Q: The target is a UBC core domain-containing protein: MASIPARAVNLGRQMAAIKAVIPGVQAAVRGGELVCTFTLQPTTASRNYTVRIVYRHRRRPRVTITDPPLALHPNATALPHVYPDGDLCLYLPGEWNEHMFLSNTILPWTSAWLLHYELWLVLGRWTGSGDDHVVPPPASRIR

The starting nanobody is: QLQLVESGGGLVQAGGSMRLSCAASGTSVIFYMGWHRQAPGKQRELVAKILPRIAFYDDSVKGRFTISRDNTKNTVYLQMNSLKVEDTAVYYCAASSLTNGEFNYWGQGTQVTVSS

Folding the sequences together gives this model.
């Protein structure tokens, strides 16, 4: 039987691909869970952010900013484009699946999210291709 | 390693349109891509850049130029409409594979000449 090329990218391959992009990343796989921590600066004018990714099979990647605490625009009561648990909403339903590499998707999408966030702090409105990230999928697992 | 190959430049009449393409090949992850230009006697300037779901334009090209990206091919395009003589320049494709926001890969450039 030929290999199944549509199989999920295993956690070791995910980790290796992230390390290739960010050689100094703190990354480990334990108990079926990949955890990555690294610094990201979306533009040369941006501040540095500490990003944490937690991922396991059959679950969406959970991305959080652990430093600095994210501020709110003065007229806002909550961050836009986050899931109820506070992790970033980086994509629409169907745009990511476990056959994709985190390094080619989640990493650059996090950078873009942070830039939109910085613009939102100034403008009070979310920029980008539109406001179509208003309703994320349920906080449930991807199955 | 990332290599950028531009195509699509040439001579065009003022008021015309032209589409530049830039194909990125290699193993580096691309955080964003963009176009710069350098006219004779001037410094190189950013024309447009694109990240996932967001594009930025220099004020001189807003409404006339559109940057787009084919995510499946790591290819970026610059659609240039309503071209003016002052758009004449060498156009350079650029990419960032860094987490610090800097462009670190550059193409060789393609000449765009707009005749009146």

A: Every structure and binding outcome here is predicted, and none is measured.

Q: The first step is N100D, in CDR3, where the binder's asparagine only grazes target Q41, T43 and T44. Would this variant outcompete the starting design?

A: No, it is predicted to lose by a wide margin, and no reliable binding pose emerges. A negative charge may be unwelcome beside this target loop. The starting design remains the current lead.

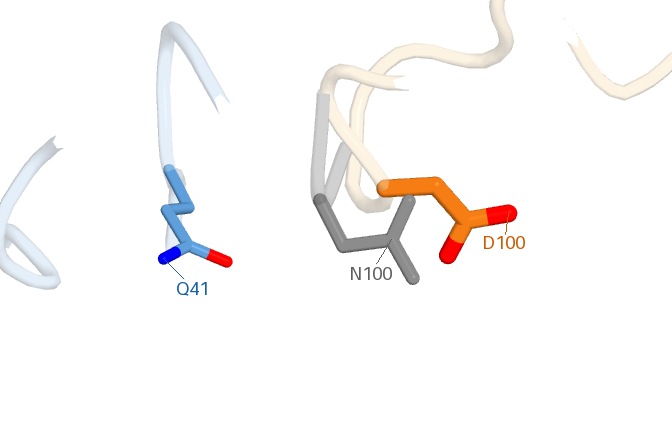
N100D beside target Q41, with the old side chain in gray, the new one in orange and the target in blue. These views use one predicted model apiece and draw its polar contacts as dashes; the text goes by what most predictions agree on, which may be fewer bonds.

Q: Binder T99, also in CDR3, rests against target I22 and L40 and shares a backbone hydrogen bond with Q41. Does the T99N variant hold on more tightly?

A: Seemingly not; its predicted grip loosens. Asparagine keeps those contacts and adds a hydrogen bond to the backbone of target T39, but binder P52 loses its packing on target P108. Threonine's branched shape and methyl group may suit this hydrophobic spot better.

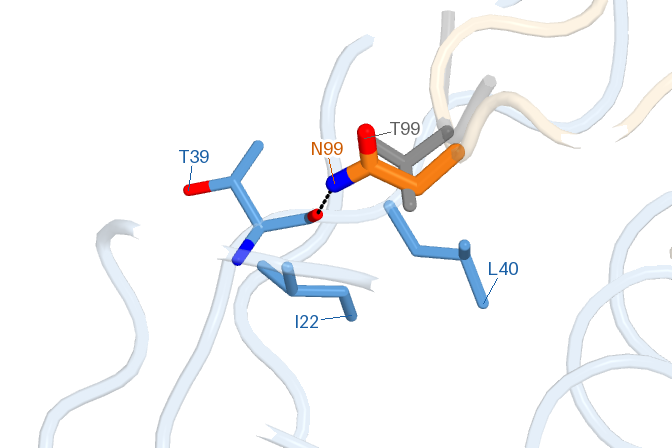
T99N with target I22, T39 and L40.

Q: Would T99D, at that same contact with target I22, L40 and Q41, make the binder better?

A: Probably not; it looks far worse in the prediction, with no dependable pose. Burying a charge against isoleucine and leucine is likely to be costly.

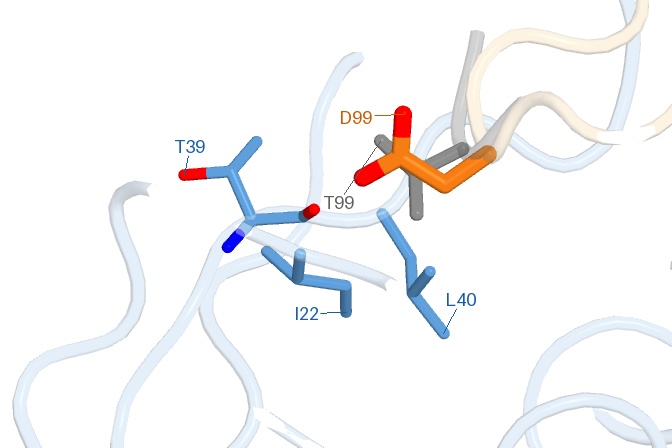
T99D with target I22, T39 and L40.

Q: In CDR1, binder I30 just brushes target P108. Would the I30Y variant outcompete the current lead?

A: No, it is expected to lose, and its placement becomes uncertain. So light a contact does not explain the loss.

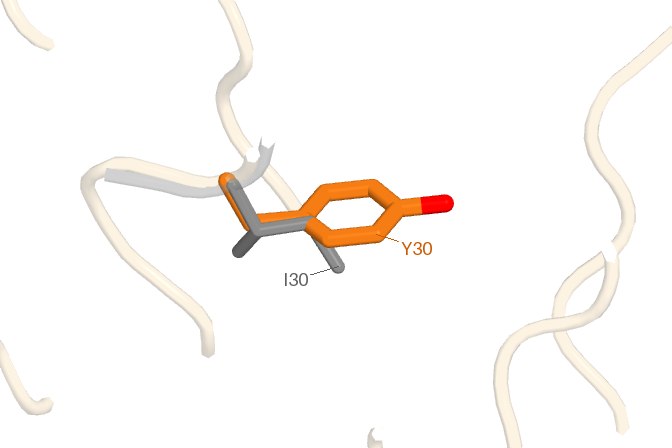
I30Y, with no target residue close enough to be drawn.

Q: Its neighbour F31 nestles among target V21, L107, P108 and S111. Does the F31R variant hold on more tightly?

A: Seemingly not; its modelled grip loosens greatly, leaving no convincing pose. This mostly nonpolar patch probably suits an aromatic ring much better than a charged group that needs water around it.

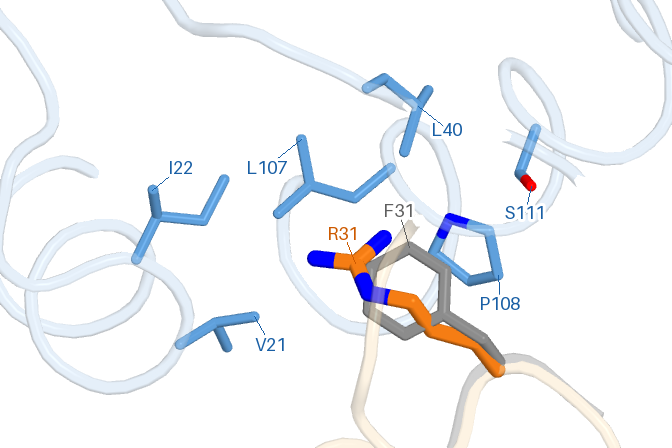
F31R laid onto the earlier design's pose, among target V21, I22, L40, L107, P108 and S111.

Q: Binder G101, in CDR3, forms a backbone-to-backbone hydrogen bond with target Q41. Would G101S make the binder better?

A: Probably not; the computed result is far worse, and the binding pose is in doubt. The bond may depend on a close approach or a backbone shape that glycine permits most easily.

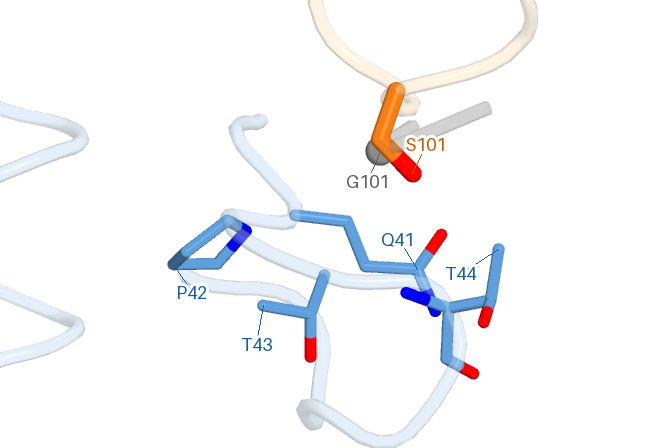
G101S beside target Q41, P42, T43 and T44.

Q: In CDR2, binder R53 makes a salt bridge with target E95 and a backbone hydrogen bond with S129. Would the R53N variant outcompete the current lead?

A: No, it is predicted to lose heavily, and it cannot be placed with confidence. Short, neutral asparagine cannot form the salt bridge, which likely accounts for much of the loss.

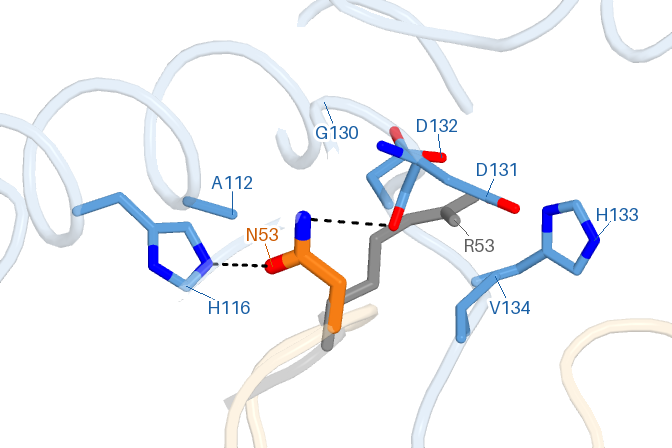
R53N with target A112, H116 and the stretch from G130 to V134.

Q: N100F returns to the binder asparagine that skims target Q41, T43 and T44. Does this variant hold on more tightly?

A: Seemingly not; its predicted hold is far weaker, with no trustworthy pose. Since both aspartate and phenylalanine fare badly, asparagine may help shape CDR3, though its sparse contacts leave the cause open.

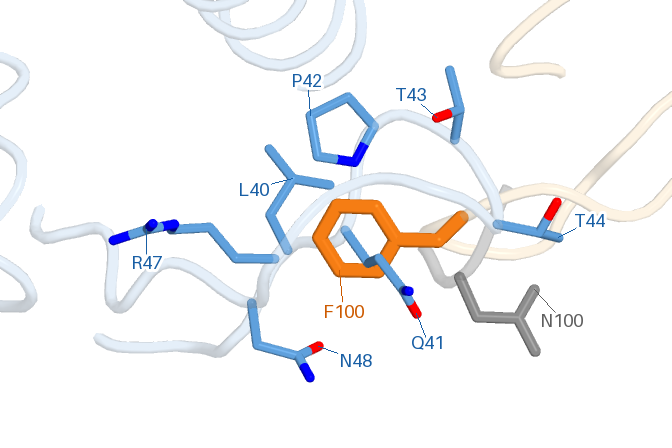
N100F laid onto the earlier design's pose, near target L40 to T44, R47 and N48.

Q: Binder F56, in CDR2, lies against L115 and L119 on a target helix. Would F56L make the binder better?

A: Probably, yes; the prediction improves, and the F56L variant becomes the current lead. Leucine touches both target residues only lightly, and binder P52 loses its packing on target P108, so the contacts do not explain the gain. A smaller hydrophobic side chain may simply fit more easily.

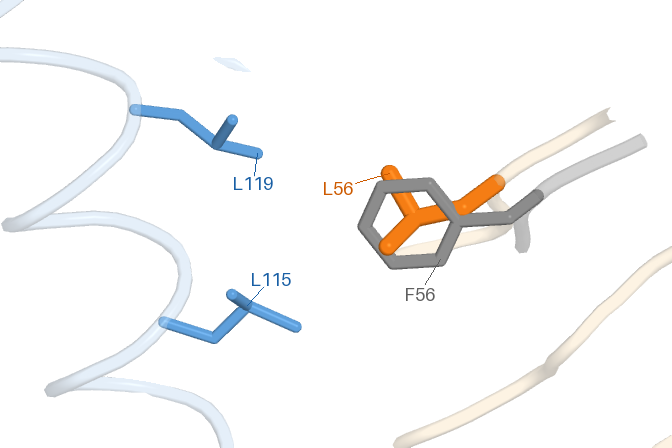
F56L with target L115 and L119.

Q: Nearby in CDR2, binder I54 leans on target H116. Would adding I54T let the design outcompete the current lead?

A: Yes, it is predicted to win by a wide margin. Threonine still packs against target H116, now hydrogen-bonds to it and also contacts G128. Binder L51, P52 and L56 gain packing on target H116, P108 and L119, respectively. A small polar partner for the histidine probably lets the whole loop settle. The current lead now carries F56L/I54T.

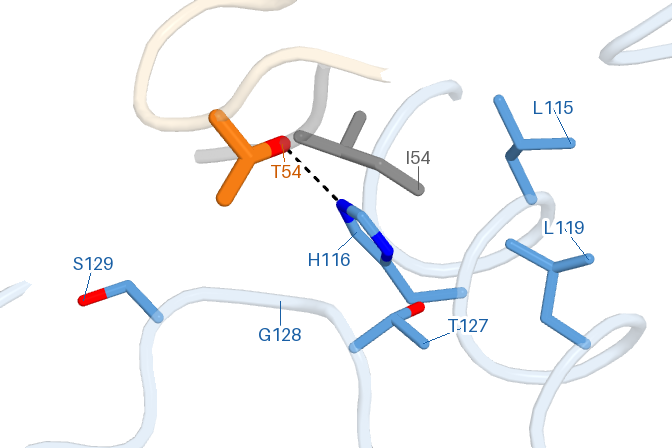
I54T among target L115, H116, L119, T127, G128 and S129.

Q: Binder L56 now sits against target L115 and L119. Does the design hold on more tightly if L56F restores the ring?

A: Seemingly not; its computed grip loosens, so leucine stays. The ring contacts target L115, H116 and L119, and binder R53 gains a backbone hydrogen bond to target S129. However, binder T54 loses its hydrogen bond to target H116 and its packing on G128, while binder L51 also loses its packing on that histidine. The extra bulk may disturb the neighbours' fit.

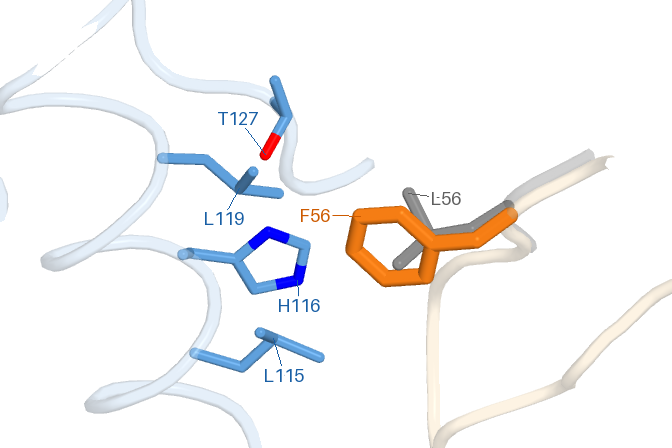
L56F with target L115, H116, L119 and T127.

Q: Binder K49, in CDR2, makes only glancing contact with target T43. Would K49Q make the binder better?

A: Probably not; predicted binding looks about the same, and the edit is not kept. The pose shifts, with glutamine brushing target L115. Binder Y32 gains packing on target P42 and hydrogen bonds to S111, while binder L51 and P52 lose their packing on target A112 and P108, respectively. The gains and losses may cancel.

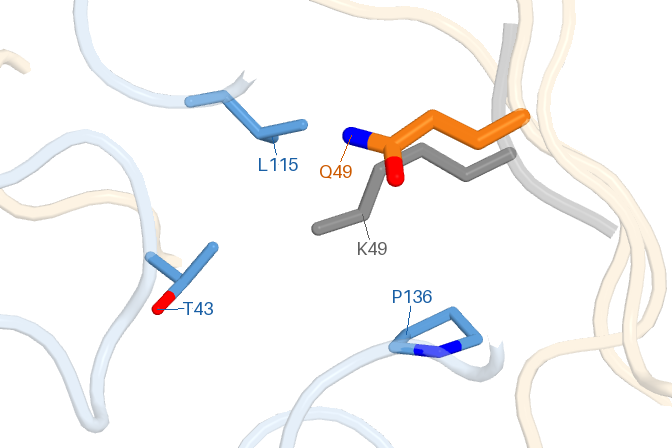
K49Q with target T43, L115 and P136.

Q: L56D replaces the binder leucine facing target L115 and L119. Would this variant outcompete the current lead?

A: No, it is expected to fall far behind, with no reliable pose. Although leucine does better than phenylalanine here, a charged group is probably a poor partner for two target leucines.

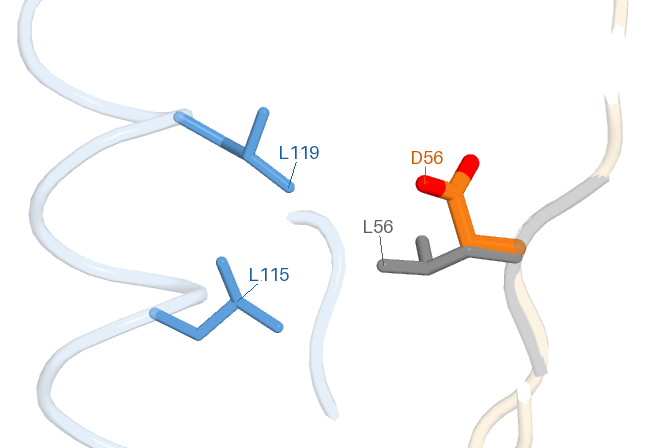
L56D laid onto the earlier design's pose, beside target L115 and L119.

Q: T99G removes the binder side chain that meets target I22 and L40, beside the backbone bond to Q41. Does this variant hold on more tightly?

A: Seemingly not; its modelled grip weakens sharply, and its position is uncertain. Glycine gives up the side-chain packing and may also leave CDR3 too flexible.

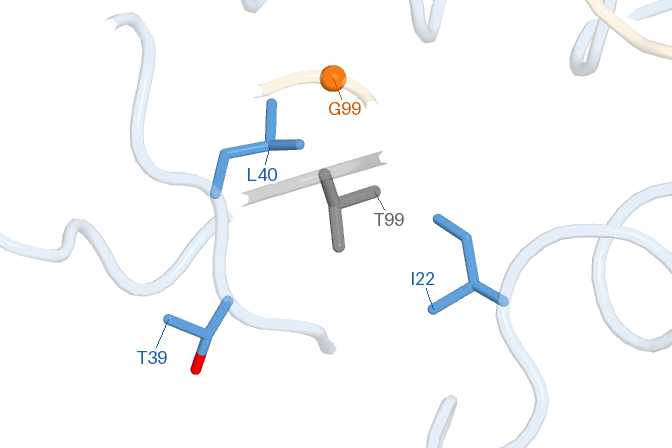
T99G with target I22, T39 and L40.

Q: Would G101M, at the binder glycine whose backbone pairs with target Q41, make the binder better?

A: Probably not; it is predicted to be far worse, with no credible pose. Serine and methionine differ in size and polarity yet both do badly, suggesting that this position has little tolerance for a side chain.

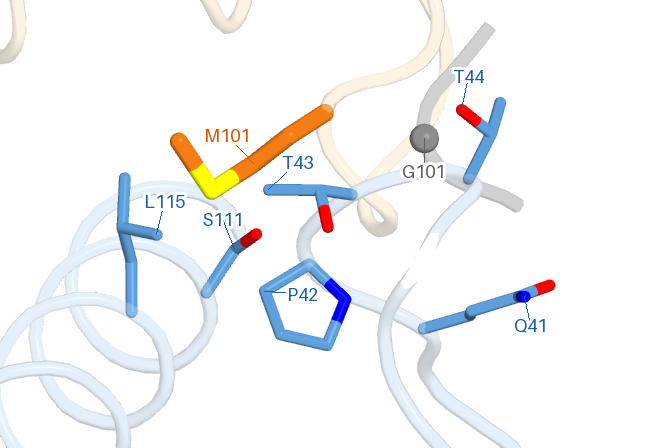
G101M laid onto the earlier design's pose, near target Q41 to T44, S111 and L115.

Q: Which design comes out best overall?

A: The F56L/I54T variant, which has a confidently modelled interface and is predicted to bind far better than the start: QLQLVESGGGLVQAGGSMRLSCAASGTSVIFYMGWHRQAPGKQRELVAKILPRTALYDDSVKGRFTISRDNTKNTVYLQMNSLKVEDTAVYYCAASSLTNGEFNYWGQGTQVTVSS

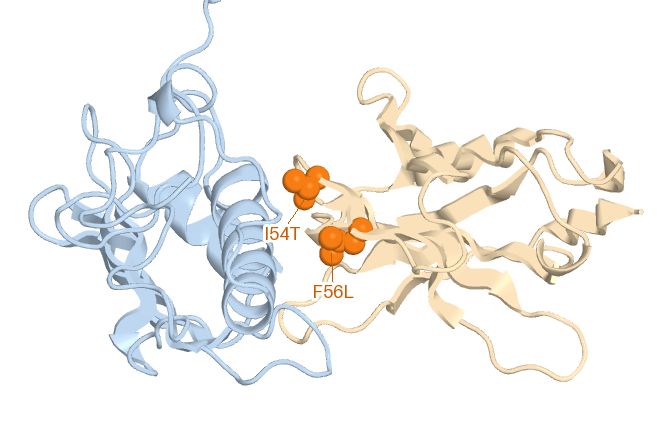
The whole final complex, with the target in pale blue, the binder in pale orange and the side chains changed by F56L/I54T as orange spheres.

Q: What does this target want from a binder?

A: The predictions favor nonpolar packing against its helices. In CDR1, binder V29 meets target V21, S103 and N104, while binder F31 covers the patch around target L107 and P108. In CDR2, binder L51, P52 and L56 follow the target helix from P108 to L119, with leucine preferred over phenylalanine at 56. V29, L51 and P52 are never edited, so their roles rest on contacts alone.

They also favor well-placed polar partners: a small hydrogen-bonding threonine at binder position 54 for target H116, and arginine at binder position 53 for target E95. In the final design, that arginine also lies against target Y91 and hydrogen-bonds to the backbone of L90. In CDR3, they favor keeping binder T99, N100 and G101, with the threonine and glycine backbones bonded to target Q41.

They disfavor charges facing the hydrophobic patches at binder positions 31, 56 and 99, asparagine or glycine at 99, and a side chain at 101. They also caution against treating binder I30 and N100 as free to change merely because they hardly meet the target.